The binder covers a patch of strands, neighbouring helices and loops on a bacterial protein annotated as a putative pyridoxamine 5'-phosphate oxidase-related FMN-binding protein. The surface mixes aromatic and aliphatic side chains with histidines and charges of both signs. Every structure and effect described here is a prediction, and none comes from a binding measurement.

Target sequence: MDLTDALTWAAKRKHGVLITIRSDGRPQSSDIVYGIRDGLFEISVTNGRAKTANMRRDPRVVLHLTDPATWSYVSFDARAELSESTKRAGDATSDLMVDYYAAVAGEPHPDLGEYRQAMADEGRLLVRLTPTGAVGQVH

The starting binder is an antibody Fv: VH: QVQLQQSGSEMARPGASVKLPCKASGDKNTEAVDHWVKQRHGHGPEWIGNIWFLTGDTNYAEKFKNKVTLTVDRSSRTVYMHLSRLTSEDSAVYYCTRLLLEDYENYWGQGTSLTVSS VL: DILMTQTPLSLPVSLGDQASISCRSSQNLVGIDGNTQLEWYLQRPGQSPKLLIYKVSNRYSGVPDRFSGSGSGTDFTLKISRVEAEDLGIYYCFQSTFLPMTFGGGTKLEIK

Folding the sequences together gives this model.
């Protein structure tokens, strides 16, 4: 499937299943919310989660998108790159998380100070997925 | 800790509409999914639909697609369930429940008792 | 829609007994991602449901270890090793693998 066409289709959606590789080689799936900026998928994860540890160890992932209403799906091969965790409200990662929220919600967070502090409290970080290929069927 | 605050009781007449709030405390919203559940007295719970808090995207059970609309007001951290064309069959307790998928945390509101009568 | 059938509908027990509740789905609940989103809830009289078990067998935070879940495919079981008074109420299974999400009809756990 043409990657540009796949990304155009994906840009109309916000939800997917992220597949990461466990240390024993088994896949682990997670429901995620994503944004797309500059042809890259962006997702928010917490530092202490299994999917985060999996991507640090092995950055190869699959992002699977389904639209049952149209009998459509696209599966992306991608490589993950992780930001630093948010350590303090106002750090560089908190800026990334503010931008991520605005991209996904379509509007800025109503209280940026509270949001930045929550990102620090949760140890949130941004993952960017660089798509390298796509397979699927869209209608 | 997330707490879901619902109104305790609502009364309405047949044919009217009602808007039931579910206000979430805290700011754990990035992967929050808010479900709504109907439970008539003496019956089991019934899934109505859900809304993703961050994106506003919704899913509905077919039975409720023409009865219910879910909306989110992110500034007030409130999800609303709008019920239209009320009948006595809509009299029930309505729960909102939040699932935080990252940590698998689950919270329930106390429920709103809706009574539809003449 | 996926039908969730619970048995028994009523389960009278004595305190300290072992209890076992069955939930059967009309379709295999393994999703595309390999996960089975099967949950168990307890609803005590006058209260909202409380999550006990998620993803078939994982105990929710704060749930006593006398509760255990098992099963796969279409057949799932909740077990209580020693029933206590606080365990009385109605138990529901719930699937969220497929839309629309559906509850079982309930099993009432009650004292003889």
């Amino acid at each position: 499937m043409d990657l540009t066409d796949a990304l155009t289709w994906a840009a109309k959606r916000k939800h997917g299943v992220l597949i990461t590789i466990r240390s024993d080689g088994r896949p682990q799936s997670s429901d995620i919310v994503y944004g797309i900026r500059d042809g890259l998928f962006e997702i928010s994860v917490t530092n202490g989660r299994a999917k985060t540890a999996n991507m640090r160890r092995d950055p190869r992932v699959v992002l699977h998108l389904t639209d049952p209403a149209t009998w459509s799906y696209v599966s992306f091969d991608a490589r993950a790159e992780l930001s630093e965790s948010t350590k303090r409200a106002g750090d560089a990662t908190s800026d990334l998380m503010v931008d991520y929220y605005a991209a996904v919600a379509g509007e800025p967070h109503p209280d940026l100070g509270e949001y930045r502090q929550a990102m620090a409290d949760e140890g949130r970080l941004l993952v960017r997925l660089t798509p390298t290929g796509a397979v699927g069927q869209v209608h | 800790q997330v707490q879901l605050q619902q109104s305790g009781s609502e009364m309405a007449r047949p044919g009217a509409s009602v808007k039931l709030p579910c206000k979430a405390s805290g700011d754990k919203n990035t992967e929050a999914v808010d479900h709504w559940v109907k439970q008539r007295h003496g019956h089991g719970p019934e899934w109505i639909g859900n809304i993703w808090f961050l994106t506003g995207d919704t899913n509905y059970a077919e039975k409720f697609k023409n009865k219910v609309t879910l909306t989110v007001d992110r500034s007030s951290r409130t999800v609303y369930m709008h019920l239209s064309r009320l009948t006595s069959e809509d009299s029930a307790v309505y729960y909102c429940t939040r699932l935080l998928l990252e940590d698998y945390e689950n919270y329930w509101g106390q429920g709103t008792s809706l009574t539809v009568s003449s | 829609d996926i039908l969730m059938t619970q048995t028994p509908l009523s389960l009278p027990v004595s305190l300290g007994d072992q209890a076992s509740i069955s939930c059967r789905s009309s379709q295999n609940l393994v999703g595309i991602d390999g996960n089975t989103q099967l949950e168990w809830y307890l609803q005590r009289p006058g209260q909202s449901p409380k999550l006990l078990i998620y993803k078939v067998s994982n105990r929710y935070s704060g749930v006593p270890d006398r509760f255990s879940g098992s099963g796969s495919g279409t057949d799932f079981t909740l077990k209580i090793s020693r029933v206590e008074a606080e365990d009385l109420g109605i138990y529901y299974c719930f699937q969220s693998t497929f839309l629309p999400m559906t509850f079982g009809g309930g099993t009432k756990l009650e004292i003889k």

Residues are numbered sequentially along each chain, not by an antibody scheme. At the start, heavy-chain CDR-H2 lies over target H15, V33, Y101 and V104, CDR-H3 reaches target T46, R49 and K51, and light-chain CDR-L1 meets target V17, S29 and H64. Each variant is made from the best design so far, the incumbent, and compared with it.

## Variant 1: light-chain 32

Light-chain I32->S, in CDR-L1, is predicted to strengthen binding. The isoleucine rests against target H64, whereas the serine hydrogen-bonds to it. An imidazole can donate or accept a hydrogen bond, so a small hydroxyl is plausibly a better partner than a hydrocarbon. Light-chain D33 also settles against that histidine, while heavy-chain R74 loses contact with target A105. This variant becomes the incumbent.

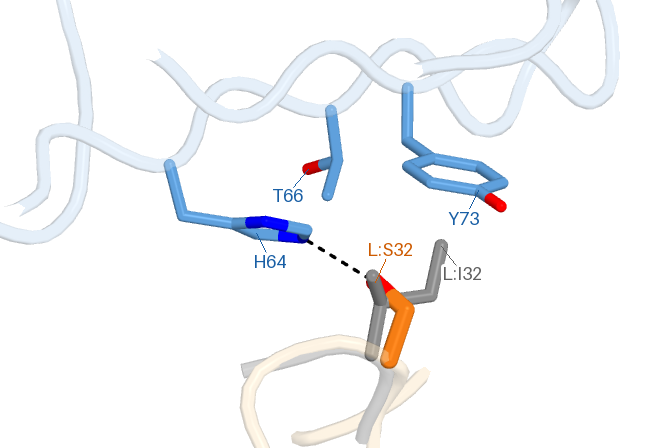
Light-chain I32->S near target H64, T66 and Y73, with the old binder laid onto the new pose, the old side chain gray, the new one orange and target residues blue. These views use one predicted model apiece and draw its polar contacts as dashes; only those that persist from model to model count as bonds in the text.

## Variant 2: heavy-chain 29 and 53

With heavy-chain N29->S in CDR-H1 and F53->Y in CDR-H2, predicted affinity increases. Neither position holds a steady contact with the target before or after. Elsewhere, heavy-chain T30 comes against target Y101 and heavy-chain S75 leaves target P110. The loops may be seating a little differently, but the contacts do not explain the gain or divide it between the edits. Both are carried forward.

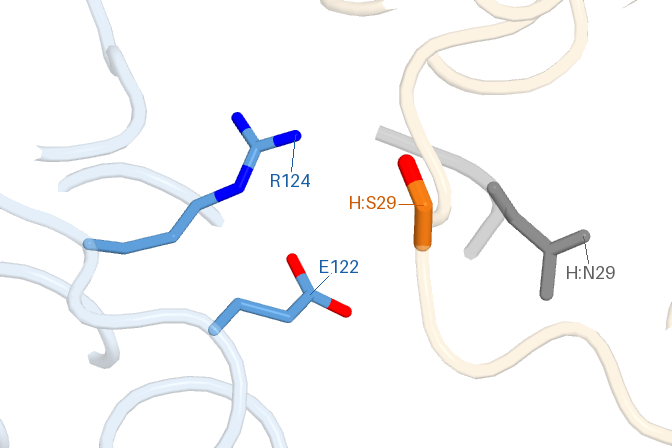
Heavy-chain N29->S near target E122 and R124, with the old binder laid onto the new pose.

## Variant 3: heavy-chain 58 and 103

The variant carrying heavy-chain T58->I and D103->T is expected to be a stronger binder. Position 58, in CDR-H2, makes no lasting target contact as either residue. In CDR-H3, the aspartate forms a salt bridge with target R49, which the threonine only grazes. Heavy-chain T55 gains contact with target V33, heavy-chain T30 loses target Y101, and heavy-chain E102 trades a salt bridge with target R124 for simple packing.

A salt bridge to a loop arginine may be worth little once both charges have paid to shed water. That is an inference, and either edit could account for the gain. Both join the incumbent.

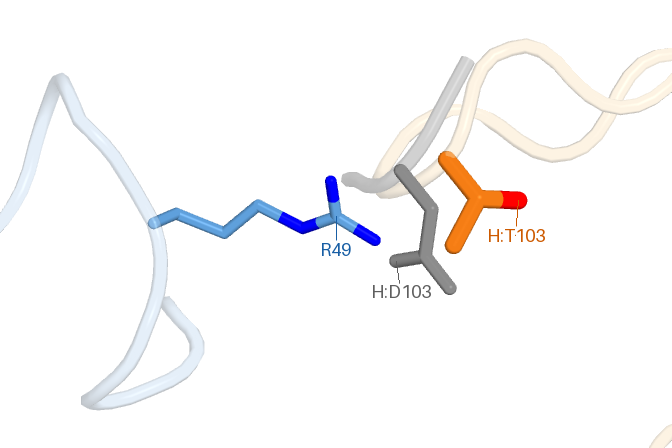
Heavy-chain D103->T beside target R49.

## Variant 4: heavy-chain 31 and 54

Heavy-chain E31->W together with L54->I is predicted to weaken binding sharply. The glutamate, in CDR-H1, lies against target V33 and forms a salt bridge with target R124; the tryptophan keeps V33 and reaches Y100 but cannot pair with the charge. In CDR-H2, the leucine covers target Y101 and V104, while the isoleucine, branched closer to the backbone, touches Y101 and A105.

Heavy-chain D57 also loses its hydrogen bond to target H15, and the light chain picks up target A69 and W71. Changes so widespread suggest that the Fv has shifted. Neither edit is kept.

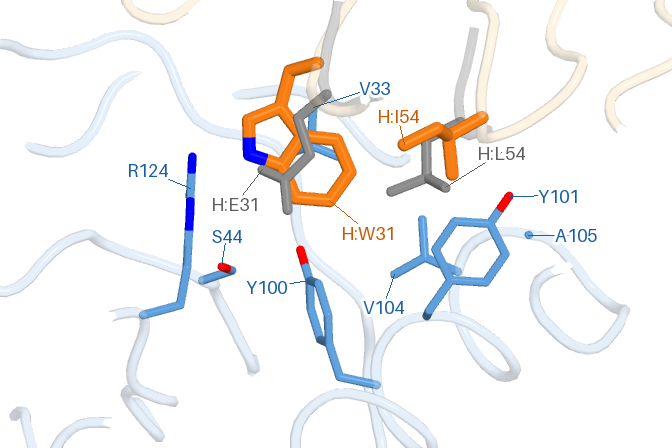
Heavy-chain E31->W and L54->I among target V33, Y100, Y101, V104, A105 and R124.

## Variant 5: heavy-chain 29 and light-chain 33

Combining heavy-chain S29->E with light-chain D33->R gives a design that is much less likely to bind, by the model. The serine only brushes the target helices. The glutamate pushes in against target Y115, A118 and M119, hydrogen-bonds to H109 and, through backbone, to E122, and brings its charge close to E114. The light-chain arginine keeps the aspartate's contact with target H64, adds V17 and forms a salt bridge with target D31.

Crowding an acid among nonpolar side chains and near another acid could outweigh these new contacts, although the arginine may also be at fault. The incumbent stands.

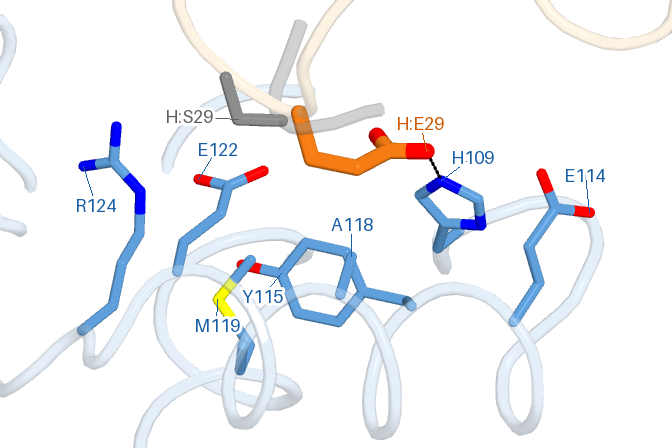
Heavy-chain S29->E among target H109, E114, Y115, A118, M119 and E122.

## Variant 6: heavy-chain 57 and 103

Predicted affinity decreases with heavy-chain D57->Q and T103->D. The glutamine preserves the hydrogen bond and packing with target H15, but removes a negative charge near target R13 and K14. The aspartate restores the salt bridge to target R49, while heavy-chain E31 and T55 both lose target V33 and heavy-chain L101 loses target I32.

As in variant 3, the design with the R49 bridge is the less favored, though a second edit again clouds the comparison. Both edits are dropped.

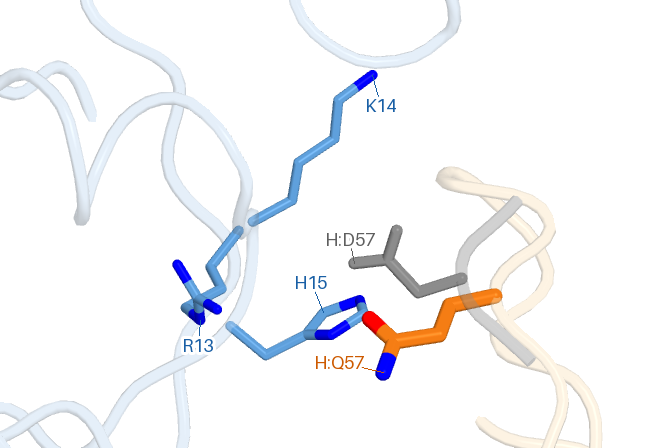
Heavy-chain D57->Q beside target R13, K14 and H15.

## Variant 7: light-chain 60

Light-chain Y60->H leaves predicted affinity essentially unchanged. This CDR-L2 position has no steady contact with the target as either tyrosine or histidine, so exchanging the rings presumably matters little to the interface. The incumbent keeps its tyrosine.

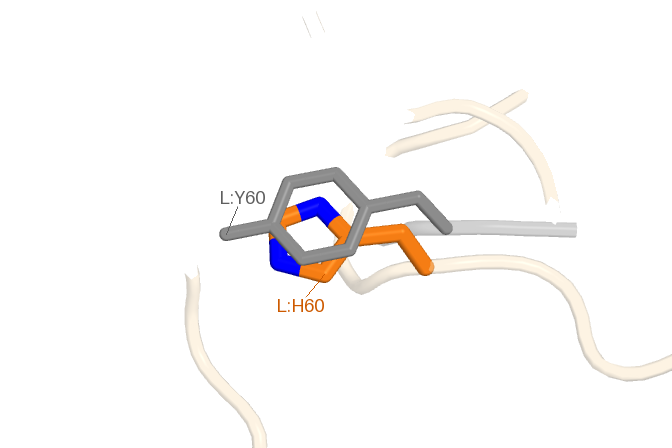
Light-chain Y60->H, with no target residue close enough to be drawn.

## Variant 8: light-chain 33 and 35

With light-chain D33->S and N35->V, the design is expected to bind about as well as the incumbent. The serine lies against target H64 as the aspartate does, and the valine, like the asparagine, only skims target S29. Unless the effects cancel, neither the charge at 33 nor the amide at 35 contributes much. The edits are not retained.

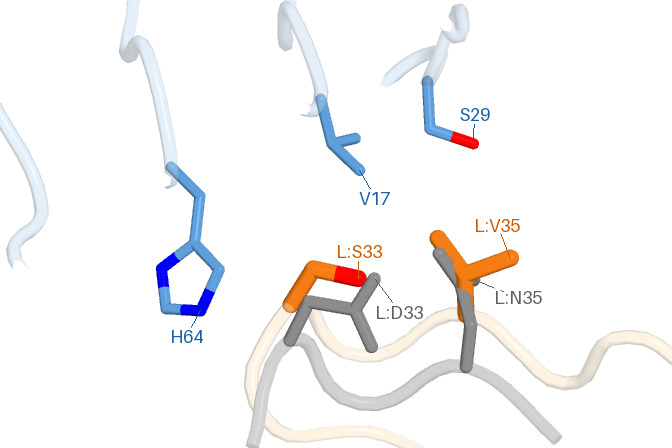
Light-chain D33->S and N35->V near target V17, S29 and H64.

## Variant 9: heavy-chain 57 and light-chain 32

Heavy-chain D57->N paired with light-chain S32->N is expected to give a weaker binder. At heavy-chain 57, the asparagine keeps the hydrogen bond and packing with target H15 but lacks the charge. At light-chain 32, the larger amide loses the serine's hydrogen bond to target H64 and hardly reaches the ring.

That lost bond fits the lesson of variant 1, and the lost charge echoes variant 6. Either could explain the result, and the incumbent stays.

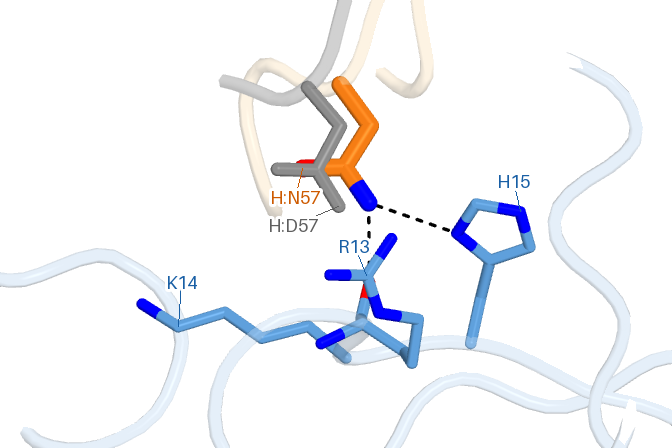
Heavy-chain D57->N beside target R13, K14 and H15.

## Variant 10: light-chain 32

Light-chain S32->T makes no appreciable difference to predicted binding. Threonine hydrogen-bonds to target H64 just as serine does, and its methyl group appears to be tolerated. Together with the isoleucine and asparagine results, this points to a short hydroxyl side chain as the useful feature. Serine remains in the incumbent.

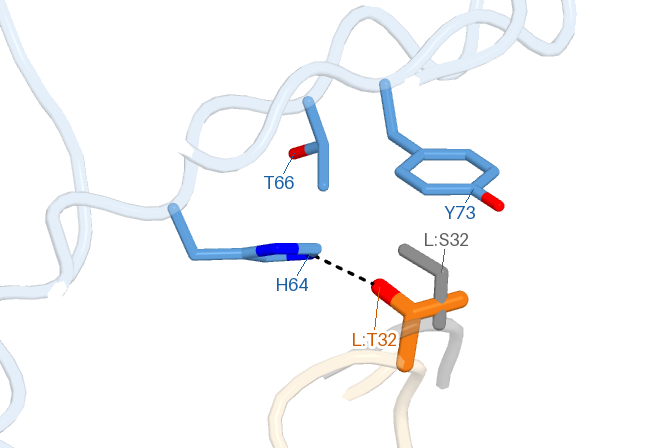
Light-chain S32->T near target H64, T66 and Y73.

## Variant 11: heavy-chain 28

After heavy-chain K28->L, the design is less likely to bind, by the model. The lysine, in CDR-H1, touches target A118, and the leucine touches both A118 and E114. Although the lysine shows no salt bridge, a positive charge probably suits this acidic helix better than a hydrocarbon pressed against a glutamate. The lysine is kept.

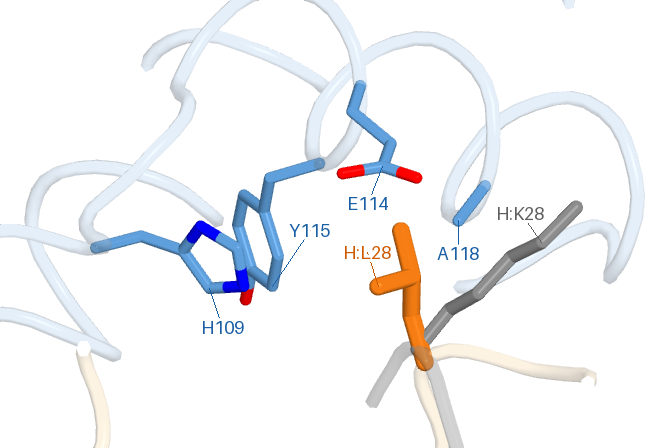
Heavy-chain K28->L near target H109, E114, Y115 and A118.

## Variant 12: heavy-chain 30

Heavy-chain T30->P is predicted to strengthen binding. Neither residue does much directly: the threonine grazes target Y101 and the proline grazes target H109. Next door, however, heavy-chain S29 gains a hydrogen bond to target E122, and framework residue heavy-chain R74 comes to lie against target E107. Proline restricts the backbone, so it may hold CDR-H1 in a shape that presents its neighbours well. This variant takes over as the incumbent.

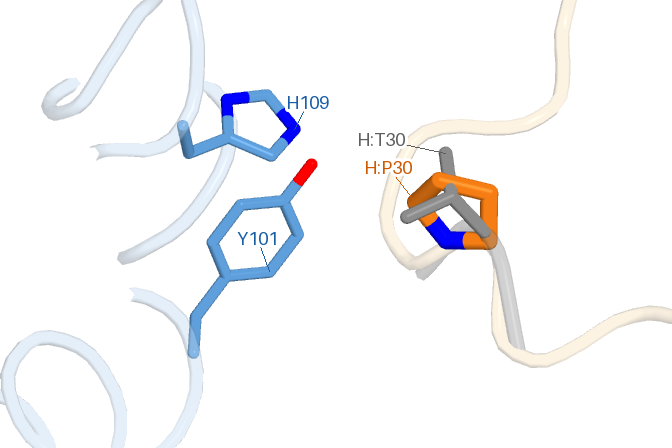
Heavy-chain T30->P near target Y101 and H109.

## Variant 13: heavy-chain 54 and light-chain 55

Predicted affinity decreases steeply with heavy-chain L54->Y and light-chain K55->R. The leucine fits against target Y101, V104 and A105; the tyrosine gives up A105 and extends to V33 and Y100. In CDR-L2, the lysine only brushes target S29, whereas the arginine forms a salt bridge with target D31.

Heavy-chain T55 and D57 lose their packing with target V33 and H15 respectively, and heavy-chain K28 loses a backbone hydrogen bond to target H109. The bulky ring may be levering the heavy-chain loops away, but its effect cannot be separated from the arginine's. Neither edit is carried forward.

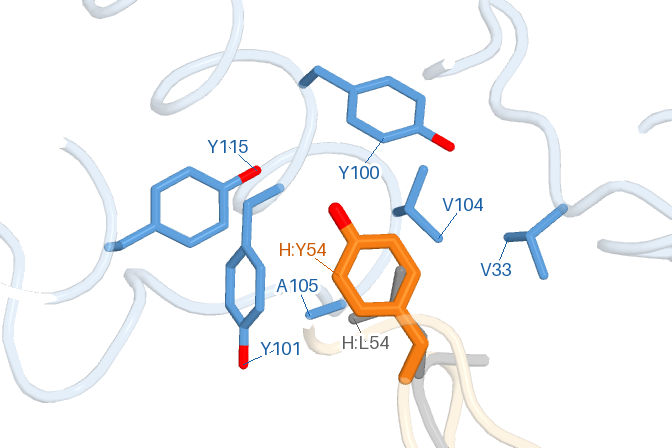
Heavy-chain L54->Y among target V33, Y100, Y101, V104 and A105.

## Variant 14: heavy-chain 31

On its own, heavy-chain E31->W is predicted to weaken binding. The glutamate lies against target V33, hydrogen-bonds to S44 and forms a salt bridge with R124. The tryptophan spreads over all of these, plus target Y100 and M119, and hydrogen-bonds to Y100, but loses the glutamate's polar pairings. Heavy-chain K28 and S29 also lose their hydrogen bonds to target H109 and E122.

The site seems to prefer charge complementarity to bulk. The larger drop in variant 4 hints that heavy-chain L54->I adds its own cost, though the incumbent has changed since then. The glutamate stays.

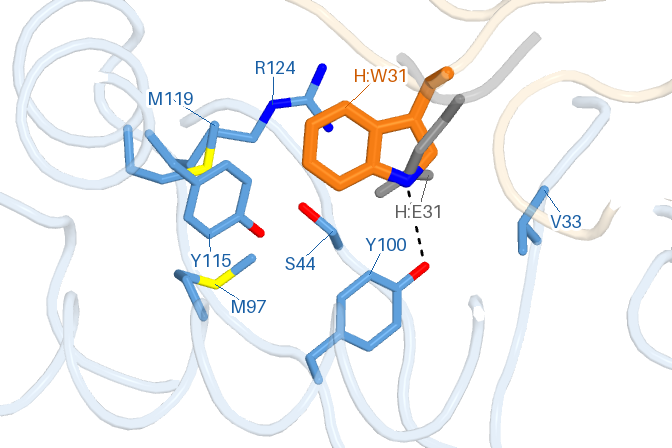
Heavy-chain E31->W among target V33, S44, Y100, M119 and R124.

## Variant 15: light-chain 99

The model finds light-chain L99->Q about as likely to bind as the incumbent. The leucine, in CDR-L3, rests on target P68, and the glutamine makes only glancing contact. This small hydrophobic contact with a loop apparently contributes little. The edit is not adopted.

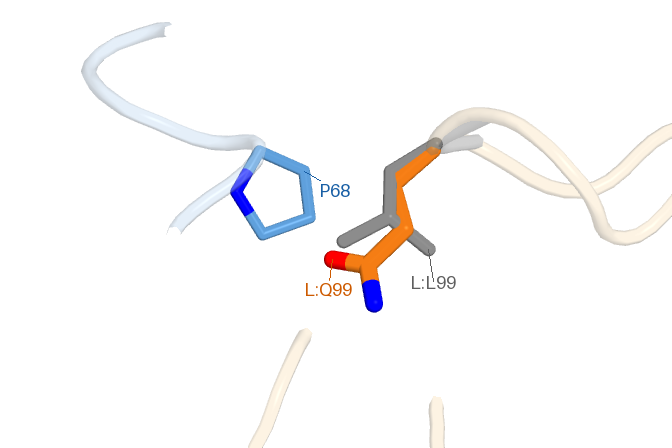
Light-chain L99->Q beside target P68.

## Variant 16: heavy-chain 103

Predicted affinity holds steady with heavy-chain T103->S. In the incumbent the threonine now lies against target R49, and the serine, lacking the methyl group, scarcely meets it. Close packing with this arginine therefore seems dispensable. Threonine is retained.

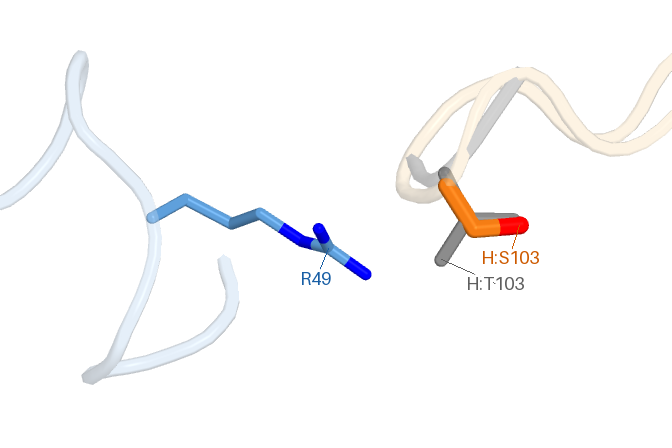
Heavy-chain T103->S beside target R49.

## Variant 17: heavy-chain 30 and light-chain 33

Heavy-chain P30->G with light-chain D33->E is expected to leave binding much as it is. The glycine gives up the proline's faint contact with target H109, and heavy-chain S29 loses its hydrogen bond to target E122. The light-chain glutamate keeps target V17 but leaves H64.

This tempers the reading of variant 12, since a flexible residue replaces the proline and the neighbouring bond disappears without a net cost. Perhaps removing the threonine is what matters, or perhaps the two edits offset each other. The incumbent is unchanged.

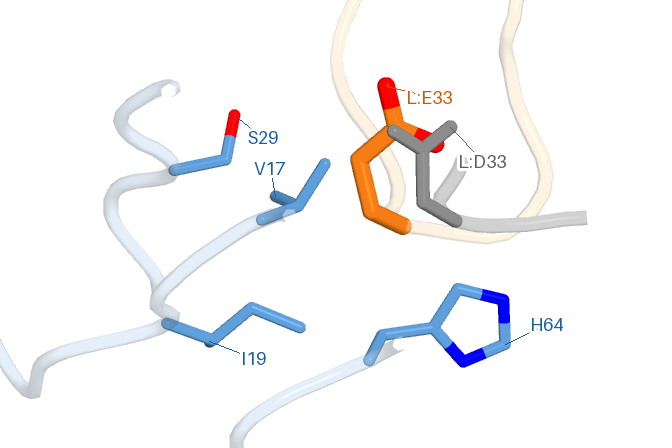
Light-chain D33->E near target V17, I19, S29 and H64.

## The final design

The best design overall is variant 12: VH: QVQLQQSGSEMARPGASVKLPCKASGDKSPEAVDHWVKQRHGHGPEWIGNIWYLTGDINYAEKFKNKVTLTVDRSSRTVYMHLSRLTSEDSAVYYCTRLLLETYENYWGQGTSLTVSS VL: DILMTQTPLSLPVSLGDQASISCRSSQNLVGSDGNTQLEWYLQRPGQSPKLLIYKVSNRYSGVPDRFSGSGSGTDFTLKISRVEAEDLGIYYCFQSTFLPMTFGGGTKLEIK

It carries light-chain I32->S and heavy-chain N29->S, T30->P, F53->Y, T58->I and D103->T. It is expected to be a much stronger binder than the starting Fv, and its interface is modelled with confidence.

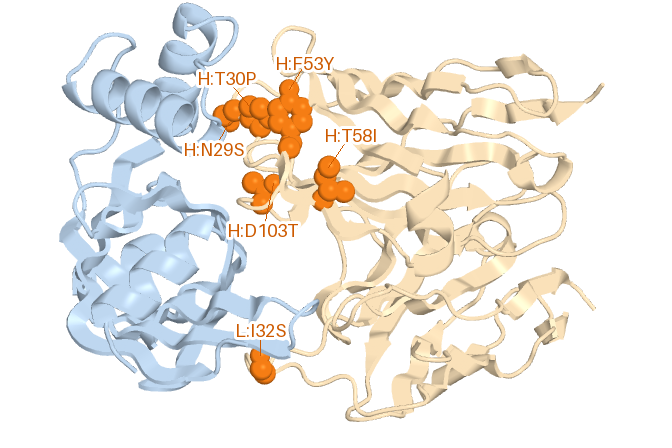
The whole final complex, with the target pale blue, the binder pale orange and the side chains that differ from the start as orange spheres.

## What this target wants

The predictions favor a heavy chain that matches the target's charges and fits its nonpolar patches without crowding them. The clearest preferences, from single edits, are glutamate over tryptophan at heavy-chain 31, facing target S44 and R124; lysine over leucine at heavy-chain 28, beside target E114; proline over threonine at heavy-chain 30; and serine or threonine at light-chain 32, hydrogen-bonding to target H64.

Paired edits suggest, less firmly, keeping leucine at heavy-chain 54 against target Y101, V104 and A105, aspartate at heavy-chain 57 beside target H15, and a small residue at heavy-chain 29. A small neutral side chain suffices at heavy-chain 103. Several supporting contacts persist but are untested: heavy-chain W52 with target H15 and V33, heavy-chain E102 with target T46 and K51, and heavy-chain R74 and R77 with target E107 and E114. Light-chain 33, 35, 60 and 99 tolerate some variation.

The predictions argue against large aromatics at heavy-chain 31 and probably 54, and against an acid at heavy-chain 29. They also give no reason to chase salt bridges to target D31 or R49, since every variant that adds one, always alongside another edit, has lower predicted affinity.